Side-chain edits to a minibinder against a Leptospira GNAT acetyltransferase

This site asks a binder to cover aromatic and aliphatic side chains that lie among many charged ones, most of them acidic. Burying nonpolar surface is generally favorable, but a carboxylate stripped of water is costly unless it finds a new partner. The target is an acetyltransferase (GNAT) domain protein from Leptospira, and the site spans helices, strands and loops. The binder is a helical miniprotein of 92 residues.

Target sequence: MHLSVRRATEDDCKLVFDWANEPEVRKASFNTEKIEWSDHSNWYFQKLKNPNSLILILEVDGFPAGQIRFDRDIEQNYFLISFLLDAKFRGMSLGTTLISKGVEYLSSAQKGSIVCVGFVKKENVASQRAFQKNEFLLESESNDNLKFVKTIE

Starting binder: MTEEEIKALEKIAKAAQKMSEEELEEFLEDFFGVYPYLREALRKYFERKGPKSHEEKIKAFIDFLASWAASGYLSLADLEAILRIAKRVLSR

This is the structural model for those sequences.
Amino acid sequence: MHLSVRRATEDDCKLVFDWANEPEVRKASFNTEKIEWSDHSNWYFQKLKNPNSLILILEVDGFPAGQIRFDRDIEQNYFLISFLLDAKFRGMSLGTTLISKGVEYLSSAQKGSIVCVGFVKKENVASQRAFQKNEFLLESESNDNLKFVKTIE
Amino acid sequence: MTEEEIKALEKIAKAAQKMSEEELEEFLEDFFGVYPYLREALRKYFERKGPKSHEEKIKAFIDFLASWAASGYLSLADLEAILRIAKRVLSR
């Protein structure tokens, strides 16, 4: 099994759209909707051009299996991680690999040390393990979430 | 959506609710300066939702942000930046 990450390209727009499919927000304060294709497309091409954002695609034997995105907070100088796996590739411990390869890619492209941050729901044990296996440290927790932090020198 | 994202949205809502109509216009223009690709998206969203009052416009805007955050398009970093814009407008 060959595992690699590559930069997302313009050709990945539909794939990323399909993966962003349907988290429903159940909190009473907000009435959410899915994002339209045209709005997604505008967002996607802006993200590809933005030097403070990086989208990487995980491939398993050449098939896209998931994505990891780093969004830099310039004022506080950290990279916020968000990642997902295609449903067909969940339960295979690929989240650990995705974070490892993504951080390696980001680190090689940055001068000096970087700080990466991930927020994980307490119920999402798989994501917690993925950050822990990548040597992220639990920095704090809230009612529903854990904050994982790693400094890469 | 994470709890931190929900809390950030609630803080943005609270800040926006303190804005006059003129302050909301200023805030939205500053917001579009940072997120220009969202200008057309929000215009279409308002056209569909048809908010009829200042208060309805604020709620529609927050629901718009929540939709983009819930789908992973706006990160916690983005929501914190939007909150900072709102606070700057209120402090003028």

Nothing here is measured in a lab: the structures and the effect of each edit are all computed predictions. Each candidate carries one edit to the binder and is compared with the current lead, the best design so far, which at first is the starting binder.

1. W68M ranks far lower than the starting binder. In helix 4, the binder's W68 rests against target I35, D39 and W43, whereas with methionine the binder cannot be placed on the target with confidence. A thin, flexible chain probably cannot replace the broad, rigid indole across these three residues. The tryptophan stays.

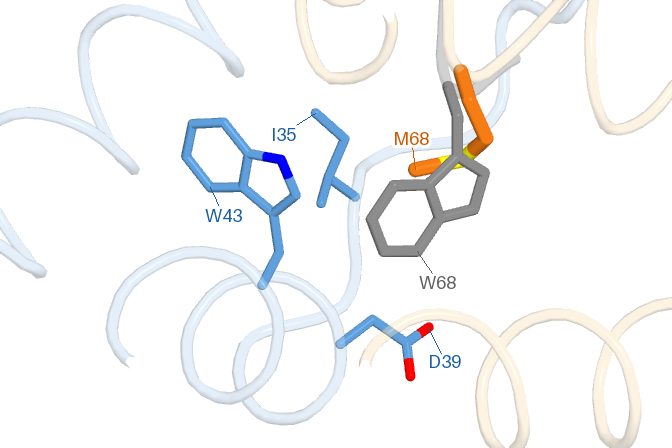
W68M beside target I35, D39 and W43, with the old side chain in gray, the new one in orange and the target's residues in blue. The close-ups each come from a single predicted structure, whose polar contacts are dashed; the description keeps to bonds found in a majority of the models.

2. E3N leaves the ranking about where it is. The binder's E3, in helix 1, forms a salt bridge with target K27 but also sits near the like charge of target D144. Asparagine gives up the bridge and instead touches and hydrogen-bonds to that aspartate, while binder S67 loses contact with target T32. The gains and losses may simply cancel, and the edit is not kept.

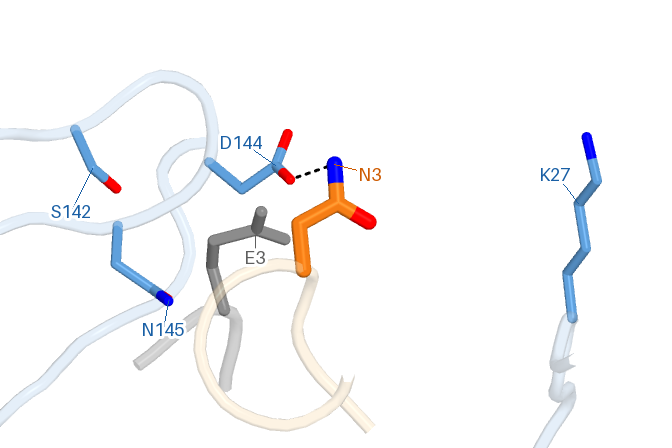
E3N with target K27, S142, D144 and N145.

3. Y73D is predicted to diminish binding sharply. From the loop after helix 4, the binder's Y73 lies against target A20, I35, H40 and W43, hydrogen-bonds to H40 and makes a backbone hydrogen bond with W43. The aspartate candidate has no reliable bound arrangement. The likely cause is the loss of a large ring, compounded by placing a charge in a largely nonpolar patch. The starting binder remains the current lead.

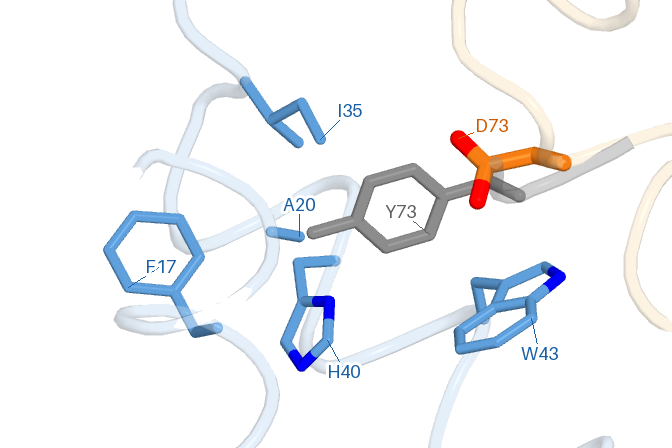
Y73D among target F17, A20, I35, H40 and W43.

4. With I62V, the ranking hardly moves. Isoleucine and valine at this helix 4 position both contact target F30, so the extra carbon of isoleucine appears dispensable. A salt bridge also forms between binder R84 and target D73, with no evident net benefit. Isoleucine is retained.

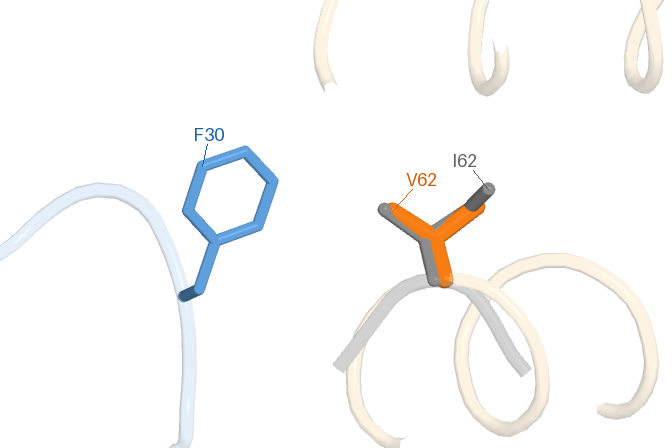
I62V next to target F30.

5. S75V ranks higher than the starting binder. Serine, in the loop leading into helix 5, contacts only target D71. Valine keeps that contact and also reaches target L80, and binder Y73 gains a backbone hydrogen bond with target R69. In this design, the methyl groups plausibly help by giving the loop a nonpolar foothold on the target's strands. This candidate becomes the current lead.

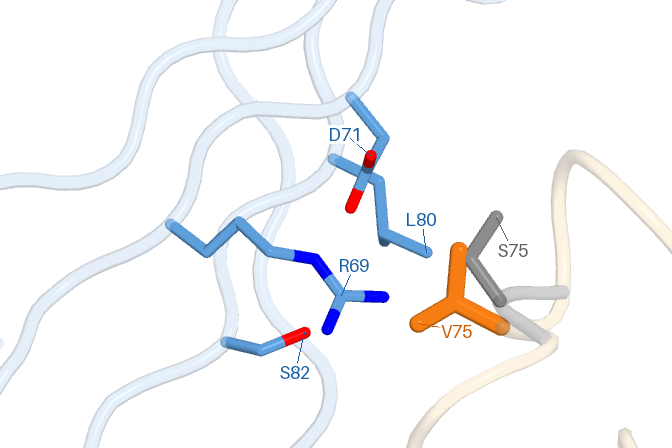
S75V with target R69, D71, L80 and S82.

6. V75N ranks lower than the current lead. Asparagine still touches target L80 and now hydrogen-bonds to target D71, but the backbone bond between binder Y73 and target R69 disappears. An amide is probably a poorer neighbor for leucine than valine is, and its new hydrogen bond may not repay the cost of shedding water. Valine stays.

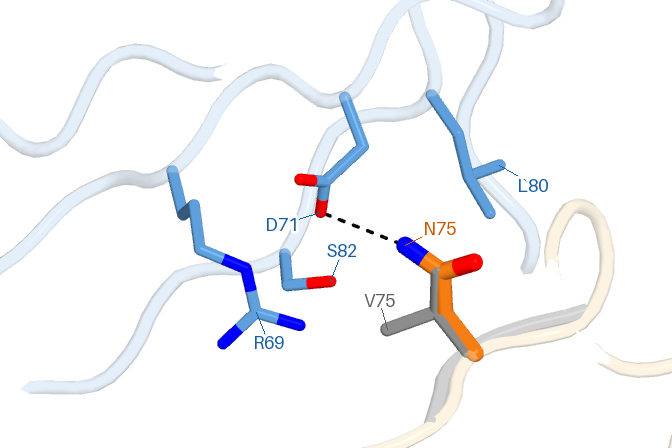
V75N with target R69, D71, L80 and S82.

7. S67I is predicted to boost binding. The serine in helix 4 contacts target T32 and E33 and hydrogen-bonds to the E33 backbone, while isoleucine only leans on E33. Elsewhere, binder L9 and I62 both come away from target F30, and binder D63 loses its hydrogen bond to the backbone of target N31. These changes are all losses, so the contacts do not explain the improvement. The current lead is now S75V+S67I.

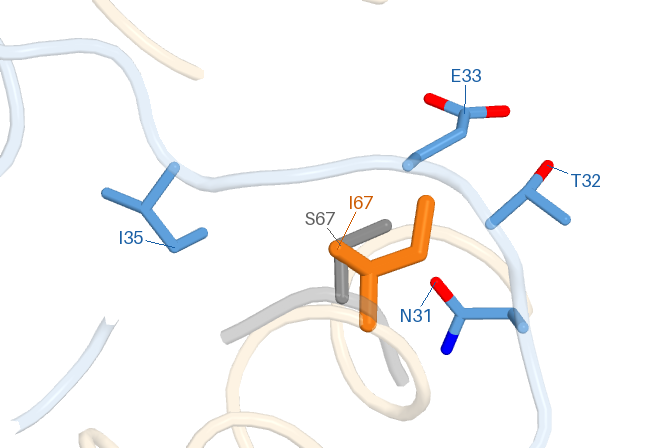
S67I alongside target N31, T32, E33 and I35.

8. E80T makes no clear difference to the ranking. The binder's E80, in helix 5, only grazes target D73. Threonine hydrogen-bonds to it, and the backbone bond between binder Y73 and target R69 shows up in this candidate too. Replacing an acid near another acid looks sensible, but the position may be too peripheral to matter. The edit is set aside.

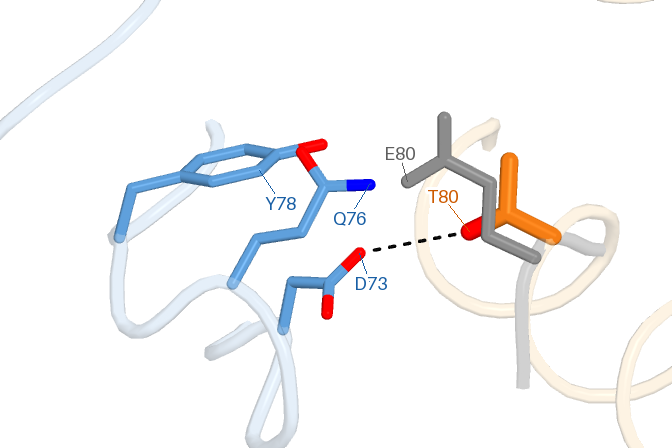
E80T near target D73, Q76 and Y78.

9. A77V lifts the candidate higher than the current lead. Alanine in helix 5 touches target D73 alone, whereas valine fits against target D71, R72, D73, Y78 and L80. Binder Y73 picks up its backbone bond with target R69, and binder R84 loses its salt bridge with target E75. The two added methyl groups seem to fill space over the strands that alanine leaves open. The edit is carried forward, giving S75V+S67I+A77V.

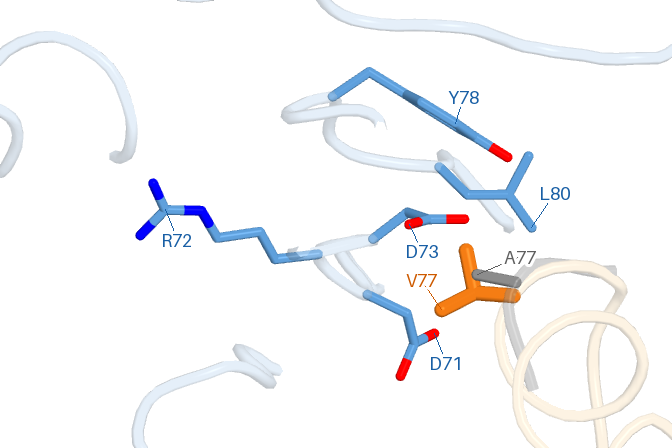
A77V with target D71, R72, D73, Y78 and L80.

10. E3Q ranks about level with the current lead. By now the binder's E3 has different partners: it hydrogen-bonds to target S142 and the backbone of target N143 and D144, and rests on N143, still close to the charge of D144. Glutamine merely brushes target S142, D144 and N145, while binder I67 gains contact with target N31. Relief from repulsion may offset the lost hydrogen bonds. Glutamate stays.

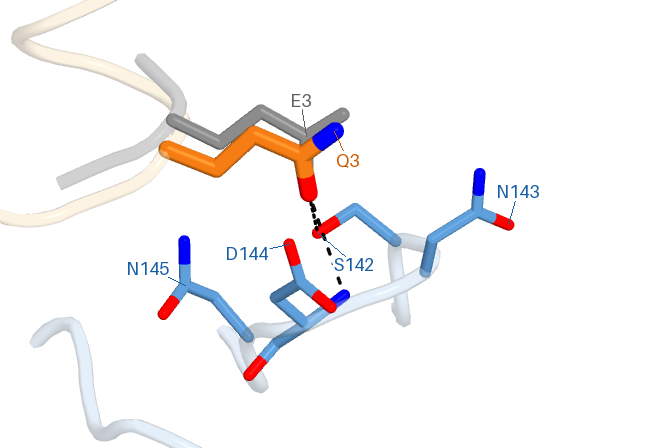
E3Q beside target S142, N143, D144 and N145.

11. For R84Q, predicted binding is essentially unchanged. In the current lead, this helix 5 arginine pairs with target D73 and lies against target E75. Glutamine loses the salt bridge and scarcely reaches E75, and binder I67 again meets target N31. The ion pair apparently contributes little, as is common where water competes for the charges. The edit is not adopted.

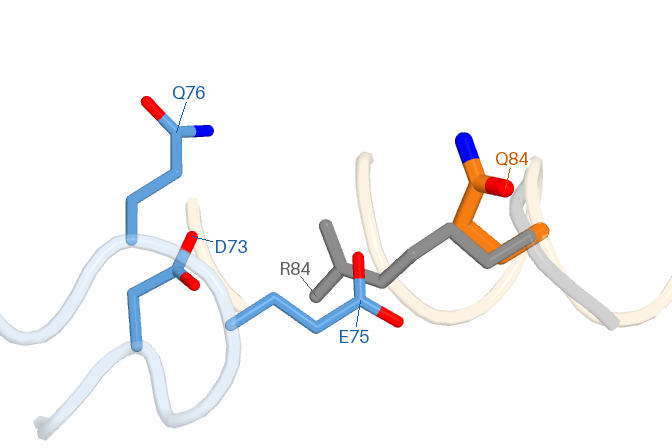
R84Q near target D73, E75 and Q76.

12. K49Y ranks neither clearly higher nor lower. The lysine in helix 3 forms a salt bridge with target E33, while tyrosine finds no lasting partner on the target. Contact between binder I67 and target N31 appears here as well. Binder R48 also pairs with target E33, which may make the lysine's bridge redundant. The current lead stands.

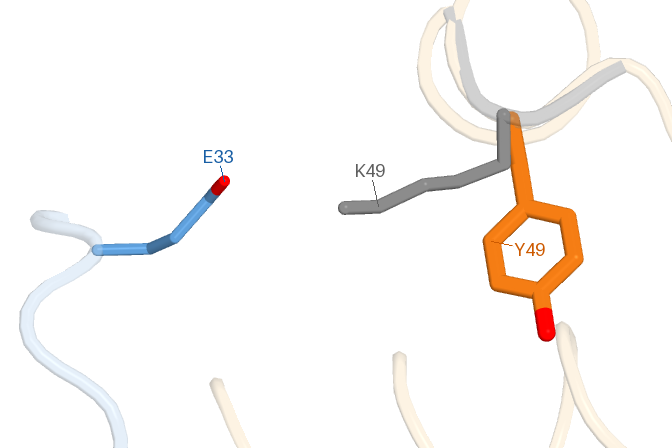
K49Y with target E33.

13. R84M comes out about even with the current lead. Methionine gives up the arginine's contacts with target D73 and E75 and makes no stable ones of its own. Since a polar and a nonpolar replacement are both tolerated, binder position 84 probably carries little of the interface. Arginine is left in place.

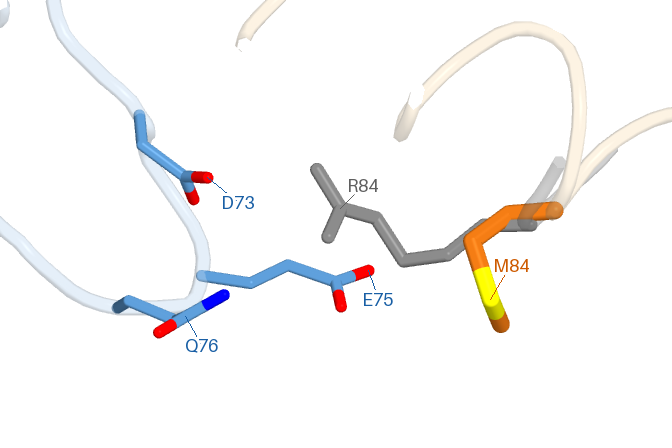
R84M near target D73, E75 and Q76.

14. I67A has little effect on the ranking. Isoleucine sits against target E33, whereas alanine only skims target E33 and I35. Bulk is therefore an unlikely explanation for the earlier gain from S67I. Removing the serine hydroxyl may be what matters, although alanine and serine are not compared in the same background. The current lead keeps isoleucine.

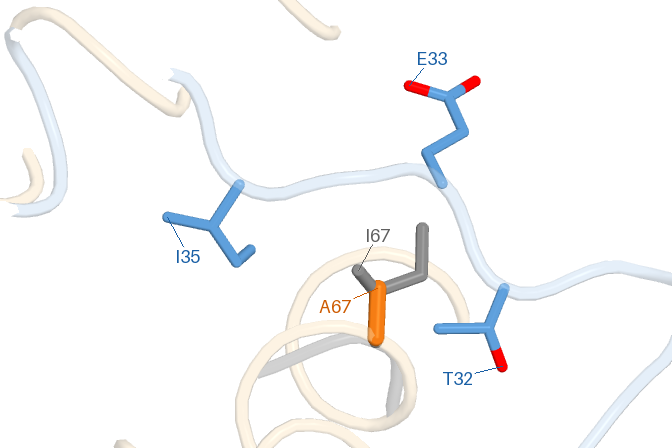
I67A alongside target T32, E33 and I35.

15. L76W is predicted to diminish binding. Both side chains contact target F119 from the start of helix 5. With tryptophan, binder V77 loses touch with target R72, while binder R84 regains its salt bridge with target E75. The larger ring finds no additional partner and may nudge the neighboring valine out of its best fit. Leucine stays.

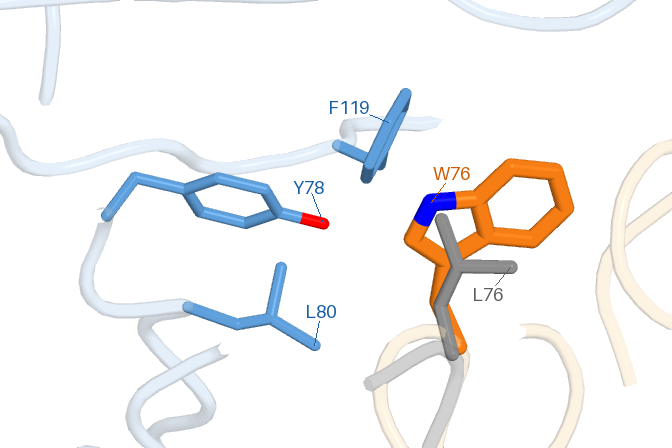
L76W with target Y78, L80 and F119.

16. V75S, a return to the starting residue, ranks about the same as the current lead. Serine trades valine's packing against target D71 and L80 for a hydrogen bond to D71. Binder Y73 loses its backbone bond with target R69, binder V77 loses target R72, and binder D78 comes near the like charge of target D71. Valine's earlier advantage thus seems to depend on context, perhaps because binder V77 now also covers target L80. The reversal is not kept.

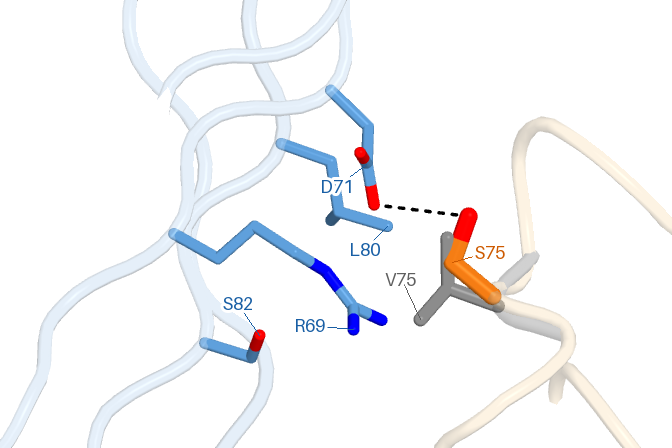
V75S with target R69, D71, L80 and S82.

The best design overall is candidate 9, S75V+S67I+A77V. It ranks far higher than the starting binder, and its interface is predicted with confidence.

Final binder: MTEEEIKALEKIAKAAQKMSEEELEEFLEDFFGVYPYLREALRKYFERKGPKSHEEKIKAFIDFLAIWAASGYLVLVDLEAILRIAKRVLSR

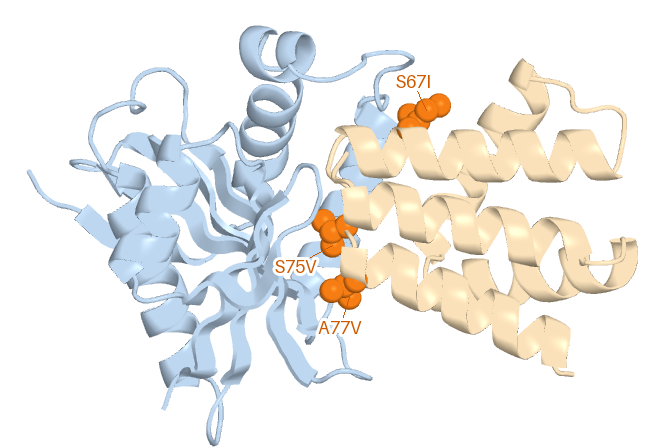
The final complex, with the target in pale blue, the binder in pale orange and the side chains from S75V+S67I+A77V as orange spheres.

Above all, the predictions favor keeping the binder's two aromatic residues: W68 against target I35, D39 and W43, and Y73 against target I35, H40 and W43. Over the target's strands they favor compact nonpolar side chains, with binder V77 reaching target Y78 and L80 and binder L76 meeting target F119. Valine also suits binder position 75, though serine does about as well once I67 and V77 are present. At binder position 67, isoleucine ranks higher than serine, and alanine serves about as well as isoleucine.

Binder positions 3, 49, 62, 80 and 84 tolerate the replacements tried, and gaining or losing a single salt bridge or hydrogen bond is a poor guide to rank. Binder Y37, A41, K44 and R48 in helix 3, and E4 in helix 1, contact the target in both the starting and final designs, but their importance is untested. The changes to avoid, as predicted, are methionine at binder position 68 and aspartate at 73, followed by asparagine at 75 and the bulk of tryptophan at 76.